# Reshaping a minibinder against a bacterial phosphatase domain

The surface this binder covers centres on a target helix that displays a tyrosine, a tryptophan and an asparagine, bordered by a loop with acidic residues and by part of a second helix. It belongs to a phosphotyrosine protein phosphatase I domain-containing protein from an Acidobacteriota bacterium.

Target sequence: MAKPKILFVSPRTGARSLIAKGFARYYAGQAIEVESACPNPKPPSAYIIWAMNEVAVDISEDHALTLSSVNLDDFDYVATISDRGAISLPALTGRTHIEHWSIADTAAVRGQTSDVIRSIRVIRYLIEAKVQTLLQKALAPA

The starting design is a helical minibinder of 75 residues: MINAEELLKKYEKLLKKAEKNPEIRKQVEQIINFLKKQIKKIKNMKEWDEEEIKEEKDVYELMSEKYKELSKKLQ

Here is the predicted structure of the unmutated complex.
């Protein structure tokens, strides 16, 4: 049986897709193949890396793929993670399971350090819950 | 001014104090691994923009606060 292939997509620099990839790898390990993609990949901020470290997930060396270089038909599951508006996806063959998650952007968080990290922790929690539900679907017996 | 290498030494010492507390020991080990990677990153960087420097300083302050919390739990 082939491993499920899962793609997480988020806008701009890809921070939310990297958070999702980190949780998917943590929970499912070698049972899946997982990637993250975004239009303009950049390394996650130190705040995001620290917030993930708080829950034992290391994304410090992770890199998102450039979305334009990705063939979405290669994936069994695609989840988009945005706070508003659709991420434009090319046409698919119809076998890929697609989900759209409405979750706030980590880059939009402003304020003192304690406010920033608190907001990122909420976003982390929401993404974690969505990832766990998606993995239950992807790993369920036929 | 918080120094990543000084924080690493503090956390390594705390790891020994957490010998009989598996939950705290695991948290400390994860923070030590994080710090080792950050120190390596800093040594390999040629230039830092102001936002990256601010983010690093903020995270080190969060780690210093976490150190105090964990130390108190081990008393």
């Amino acid at each position: 049986m082939a491993k499920p292939k899962i793609l997480f997509v988020s806008p701009r620099t890809g921070a939310r897709s990297l958070i999702a990839k980190g949780f998917a790898r943590y929970y499912a390990g070698q049972a899946i193949e997982v990637e993250s993609a975004c239009p303009n990949p950049k390394p996650p901020s130190a705040y995001i890396i620290w917030a993930m470290n708080e829950v034992a997930v290391d994304i410090s060396e992770d890199h998102a793929l450039t979305l334009s270089s990705v063939n979405l038909d290669d994936f069994d599951y695609v989840a988009t993670i945005s706070d508003r508006g659709a991420i434009s996806l090319p046409a698919l063959t119809g076998r890929t399971h697609i989900e759209h998650w409405s979750i706030a952007d980590t880059a939009a968080v402003r304020g003192q350090t304690s406010d920033v990290i608190r907001s990122i922790r909420v976003i982390r929690y929401l993404i974690e819950a969505k990832v766990q539900t998606l993995l239950q679907k992807a790993l369920a017996p036929a | 001014m918080i120094n990543a290498e000084e924080l690493l030494k503090k956390y390594e010492k705390l790891l020994k104090k957490a010998e009989k507390n598996p939950e705290i020991r695991k948290q400390v080990e994860q923070i030590i691994n994080f710090l080792k990677k950050q120190i390596k990153k800093i040594k390999n960087m040629k230039e830092w923009d102001e936002e990256e420097i601010k983010e690093e300083k903020d995270v080190y302050e969060l780690m210093s606060e976490k150190y105090k919390e964990l130390s108190k739990k081990l008393q």

Every structure and outcome here is computed from predicted models of the interface, not measured.

On the binder's helix 2, Q30 meets target N53 and A56, I31 rests on target W50, F34 covers target I49, W50 and N53, and K37 forms a salt bridge with target D58. On helix 3, E55, V59, L62 and M63 line the area around target Y47 and W50, while the binder's own D58 hydrogen-bonds to target Y47 and T113.

Each round makes changes to the template, the best design so far, and is judged against it.

## Helix 3 and the target's aromatic side chains

Round 1 makes the binder changes E55D, D58E and L62A, and predicted binding is greatly reduced. In the template, E55 lies against target Y47, D58 bonds to target Y47 and T113, and L62 touches target W50, T113 and I117. The variant cannot be placed reliably, so its contacts are unknown. Altering the reach of the acids or removing most of the leucine could each be responsible.

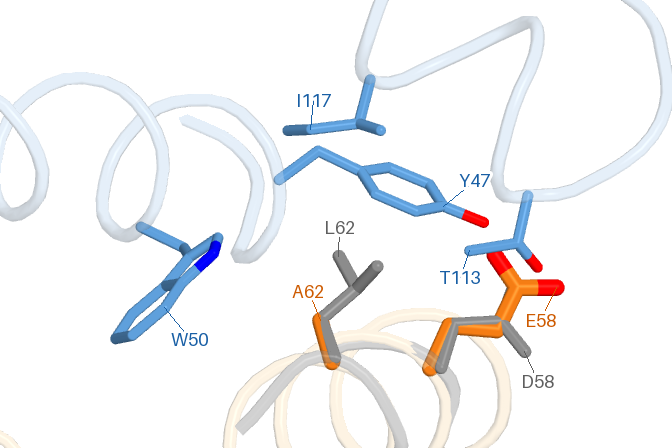
Binder changes D58E and L62A are laid onto the earlier design's pose, with old side chains gray, new ones orange, and target Y47, W50, T113 and I117 blue. Each close-up shows one of several predicted models, with close polar atoms joined by dashes; only those that persist from model to model count as bonds in the text.

Round 2 tries E55D, D58Y and L62F, which are predicted to impair binding severely. Again no dependable arrangement of the complex emerges. The new rings may be too bulky for the places that aspartate and leucine occupy, but their effects cannot be separated from that of E55D.

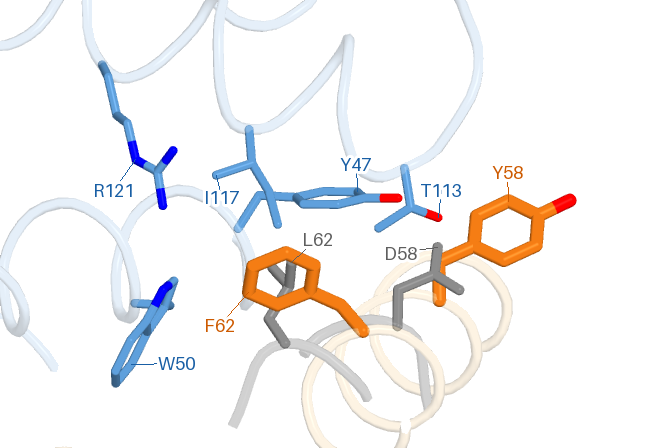
Binder changes L62F and D58Y appear with target Y47, W50, T113, I117 and R121.

With E55F and D58E in round 3, predicted binding falls steeply. Both original residues contact target Y47, and the model cannot settle where their replacements sit. Binder D58 has been replaced in every round so far, which casts suspicion on its loss without isolating it.

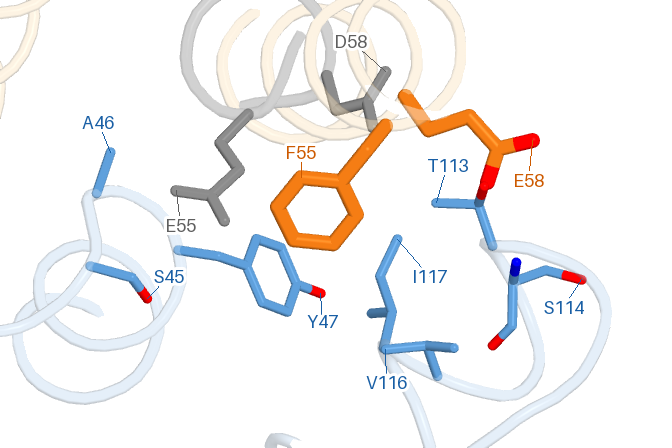
Binder changes D58E and E55F are shown with target S45, A46, Y47, T113, S114, V116 and I117.

## Helix 2, target N53 and outlying positions

Round 4 pairs E12Q with I31Q, and predicted binding is improved. Binder position 12, on helix 1, has no lasting contact before or after. Position 31 trades packing on target W50 for a hydrogen bond to target N53, whose amide can both donate and accept such bonds. Binder Q30 also gains hydrogen bonds to that asparagine and its backbone, and binder K54 gains one to target Y47, although binder L62 leaves target T113. The richer polar network probably explains the gain. Both changes enter the template.

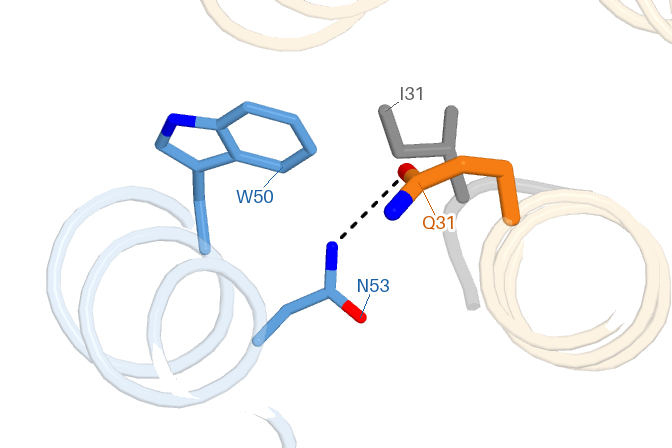
Binder change I31Q is shown beside target W50 and N53.

Round 5 tests Q27K, leaving predicted binding essentially unchanged. Although this position is on binder helix 2, neither glutamine nor lysine steadily engages the target, so the added charge seems to find no partner. The template keeps Q27.

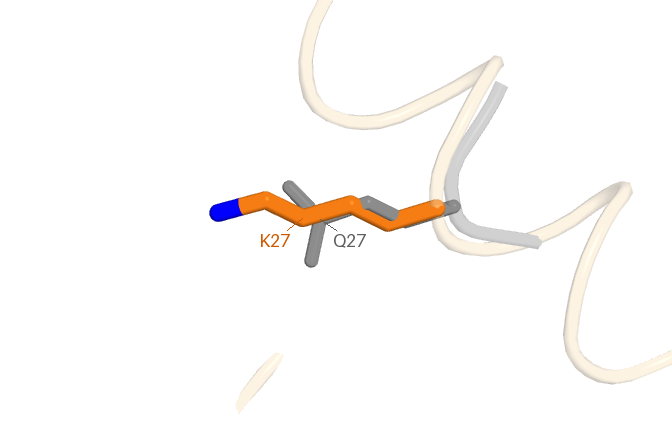
Binder change Q27K is shown, with no target residue near enough to draw.

In round 6, F34S and K66N are predicted to impair binding greatly. Binder S34 hydrogen-bonds to target N53 but gives up the ring's packing on target I49, W50 and N53, and binder Q30 loses hydrogen bonds to target N53 and contact with target A56. Binder position 66 only grazes target W50 either way. New contacts, including a salt bridge from binder K40 to target E61, do not compensate. The likeliest cost is the uncovering of a hydrophobic patch that serine is too small to reach across.

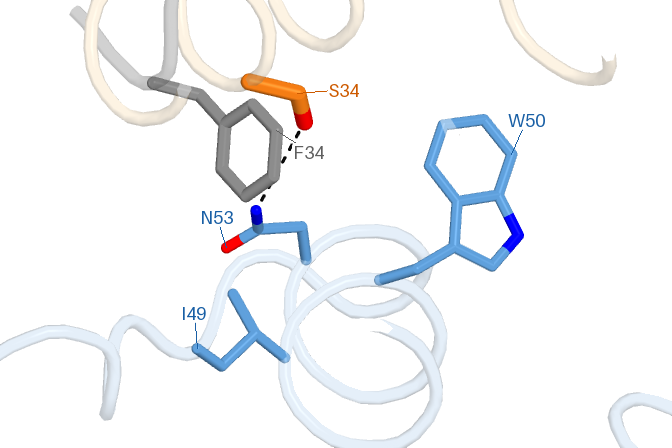
Binder change F34S appears with target I49, W50 and N53.

Round 7 introduces E19K and I53K, and predicted binding stays about the same. Binder position 19 is in a loop and position 53 is on helix 3, and neither holds a contact with the target in either form. The changes are not kept.

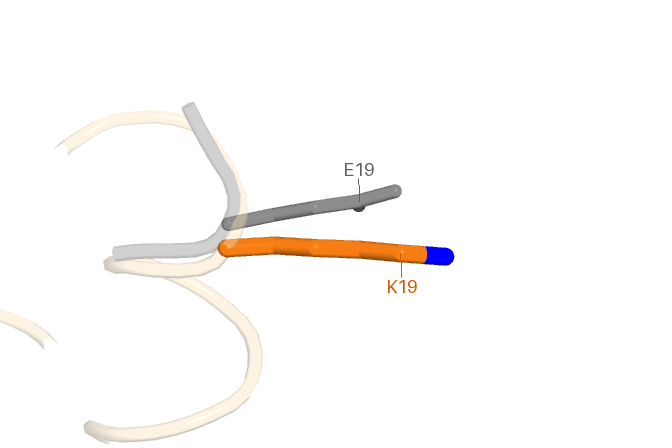
Binder change E19K is shown, with no target residue within drawing range.

Round 8 makes the single change Q30R, which is predicted to improve binding. The arginine keeps the hydrogen bond to the backbone of target N53 and the contact with target A56, and it packs against that asparagine instead of bonding to its side chain. Binder Q31 also settles onto target W50. Arginine plausibly suits this spot because its long stem covers surface while its tip donates a hydrogen bond. R30 joins the template.

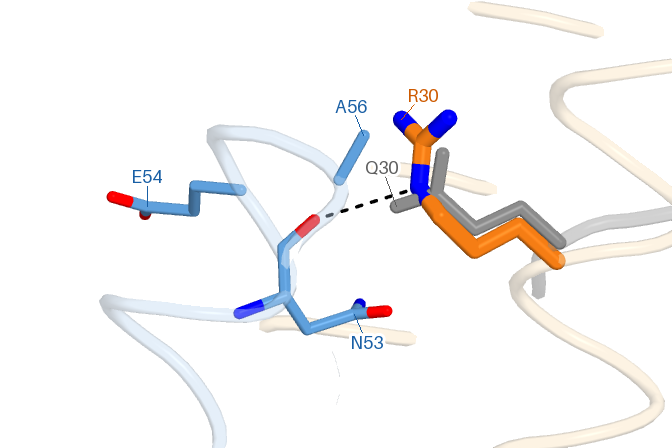
Binder change Q30R is shown with target N53, E54 and A56.

## Around target A46, I49 and W50

Round 9 tries E56Y, with no appreciable effect on predicted binding. The glutamate on binder helix 3 only brushes target A46, whereas the tyrosine rests against it. An extra contact with so small a side chain may be worth little, and the template stays as it is.

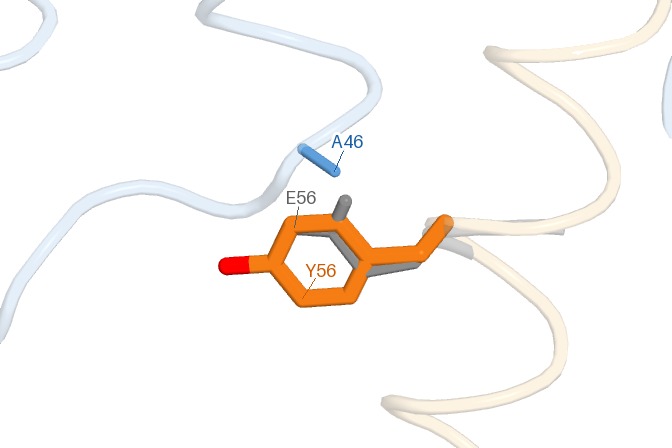
Binder change E56Y appears next to target A46.

Round 10 combines E19K, Q27K and F34H, and predicted binding is about unchanged. The lysines find no stable partners. Binder H34 covers target I49, W50 and N53 as phenylalanine does, though binder Q31 slips off target W50. Set beside the serine of round 6, this suggests that position 34 needs a flat ring and tolerates a more polar one. None of these changes is adopted here.

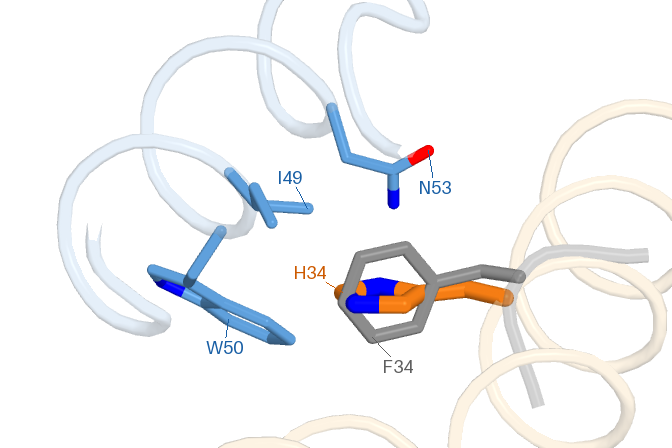
Binder change F34H is shown against target I49, W50 and N53.

Round 11 brings F34S, D58W and V59W together, and predicted binding drops sharply. The binder has no trustworthy placement, so only the old contacts can guide interpretation. The changes remove the ring at position 34 and the aspartate that bonds to target Y47 and T113. They also put a very large side chain where valine fits among target A46, Y47 and W50. Any of these could contribute.

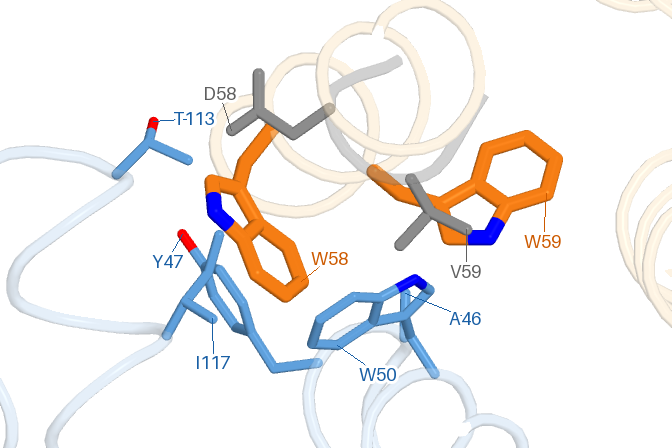
Binder changes D58W and V59W appear with target A46, Y47, W50, T113 and I117.

In round 12, R30L and L62R are predicted to impair binding by a wide margin. Binder L30 still touches target A56 and retains a backbone hydrogen bond with target N53, but its side chain cannot donate one. Binder R62 still lies on target W50 and I117, yet brings a positive charge close to target R121. Binder Q31 loses its hold on target W50 and N53, and binder K54 its bond to target Y47. Charge repulsion and a thinner polar network are both plausible causes.

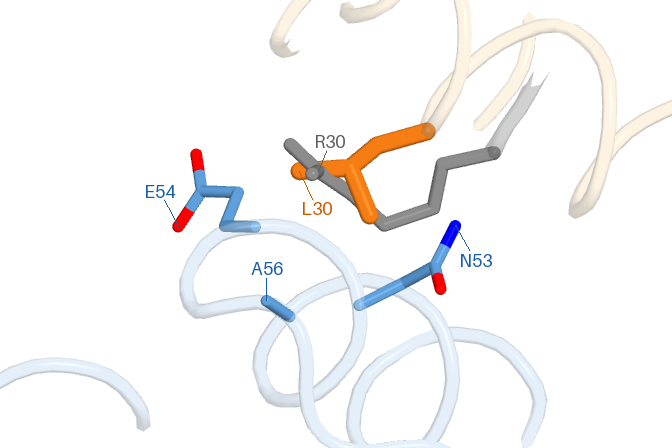
Binder change R30L is shown with target N53, E54 and A56.

After M45L and I53K in round 13, predicted binding is much as before. Neither the binder's loop position 45 nor its position 53 engages the target consistently, which probably explains the indifference. The template is retained.

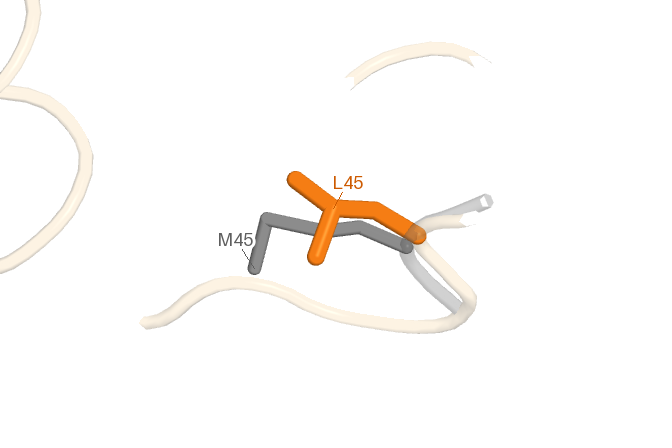
Binder change M45L is shown, with the target too distant to draw.

Round 14 combines F34H, Q38H and E56Y, and predicted binding is improved. Binder H34 keeps the ring's packing and now also hydrogen-bonds to target N53, Y56 rests on target A46, and H38 on helix 2 makes no steady contact. Elsewhere, binder K41 bonds to the backbone of target S60, binder E55 reaches target S45, and binder L62 regains target T113. In exchange, binder Q31 leaves target W50, and binder K54 loses hydrogen bonds to target Y47 and T113.

E56Y is neutral alone, F34H appears in a neutral combination, and Q38H is not tested separately. The gain therefore belongs to the set, perhaps through a small shift in how the binder sits. All three changes enter the template.

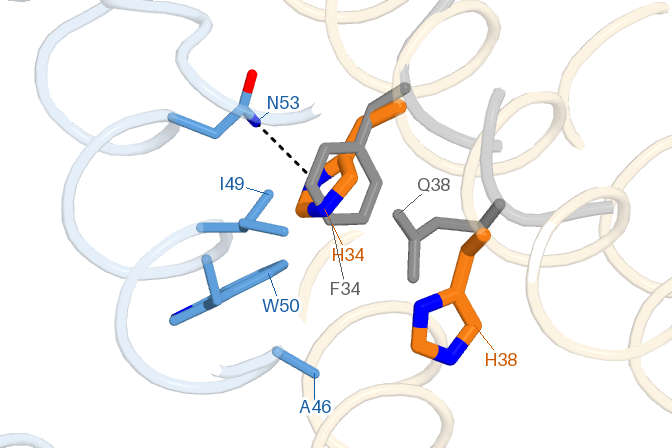
Binder changes F34H and Q38H appear with target A46, I49, W50 and N53.

## Polar contacts and the rim of the interface

Round 15 tests binder D58L alone, and predicted binding is greatly reduced. Leucine still lies against target Y47 and T113 but cannot hydrogen-bond to their hydroxyl groups. Binder L62 also loses target T113, and binder K66 loses its packing on target W50. With the aspartate now isolated, the inference is that filling this space is not enough. A short hydrogen-bond acceptor seems to be needed, which would also fit the earlier variants carrying glutamate, tyrosine or tryptophan.

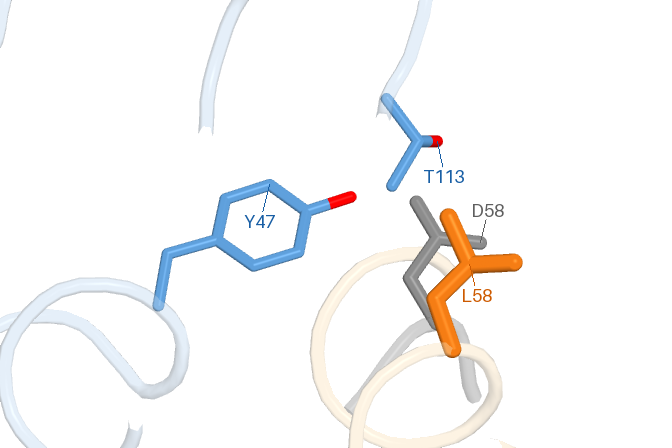
Binder change D58L is shown with target Y47 and T113.

Round 16 makes K41E and K54I, which are predicted to impair binding heavily. Binder K41 donates a hydrogen bond to the backbone of target S60, and glutamate offers no contact in its place. Binder K54 skims target Y47, G111 and T113, while isoleucine skims only the tyrosine. Binder E55 also loses target S45. Removing positive charge near the target's acidic loop may matter, but these modest contact losses do not fully explain so large a drop.

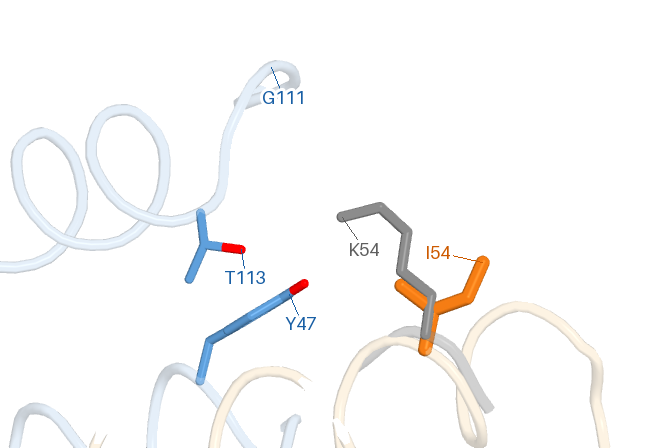
Binder change K54I appears with target Y47, G111 and T113.

Round 17 tries I42L, and predicted binding holds roughly level. Neither isomer at this position on binder helix 2 keeps in touch with the target. Contacts from binder E55 to target S45 and from binder K66 to target W50 disappear, suggesting that they contribute little. The change is set aside.

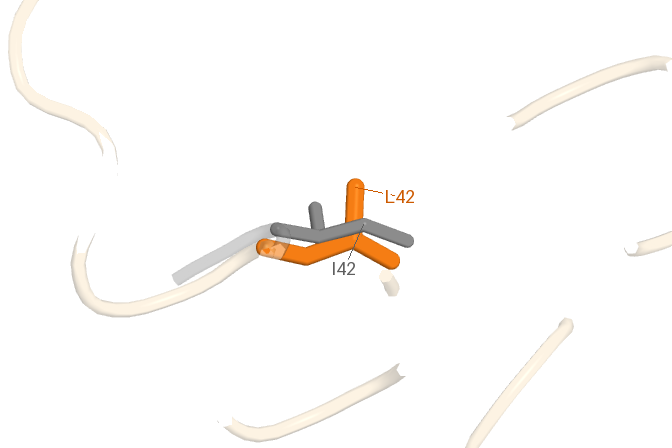
Binder change I42L is shown, with no target residue close enough to include.

With K41H, K57A and S64I in round 18, predicted binding is effectively unchanged, and so the template stands. Binder positions 57 and 64 on helix 3 have no regular partners before or after. H41 loses the bond to the backbone of target S60 without evident cost. The drop in round 16 thus more likely reflects the negative charge at binder position 41, the K54I change, or both.

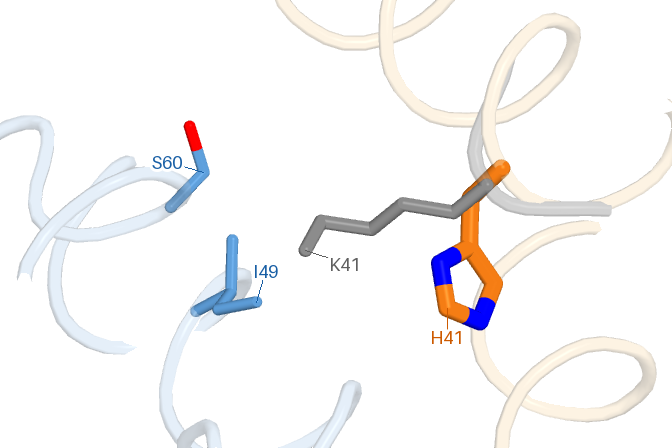
Binder change K41H is shown with target I49 and S60.

## The interface as a whole

The best design is the template from round 14, carrying E12Q, Q30R, I31Q, F34H, Q38H and E56Y. Its predicted binding is greatly improved over the start, and its interface is modelled with confidence.

Final sequence: MINAEELLKKYQKLLKKAEKNPEIRKQVERQINHLKKHIKKIKNMKEWDEEEIKEYKDVYELMSEKYKELSKKLQ

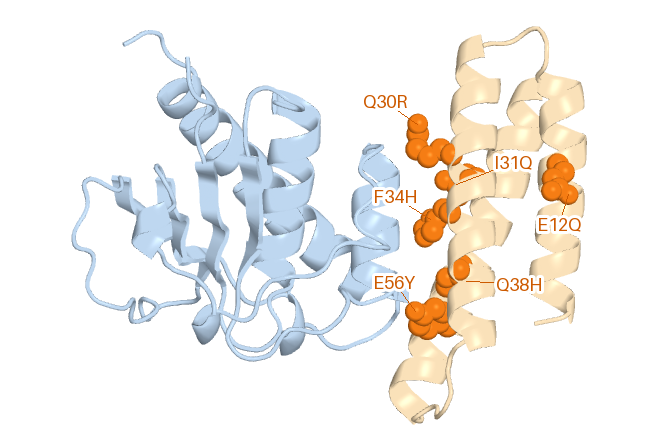
The whole final complex is shown with the target pale blue, the binder pale orange, and side chains that differ from the start as orange spheres.

On binder helix 2, the predictions favor side chains that both cover target N53 and hydrogen-bond to it: arginine at position 30 and a ring at position 34, where phenylalanine supplies the packing and histidine can add the bond. Glutamine at position 31 arrives with an improvement, although it is not among the final steady contacts. Binder K37 keeps its salt bridge to target D58 but is never varied.

On binder helix 3, the clearest preference is aspartate at position 58, bonded to target Y47 and T113. Beside it, the favored designs keep the moderately sized hydrophobic residues V59, L62 and M63 around target W50, with E55 against target Y47 and room for tyrosine at position 56. Evidence for these neighbours is less direct.

The predictions argue against replacing binder D58. From combined changes, they also caution against serine at binder position 34, tryptophan at 59, leucine at 30 together with a positive charge at 62, and an acid at 41 together with isoleucine at 54. Changes confined to positions that do not touch the target leave predicted binding about where it is.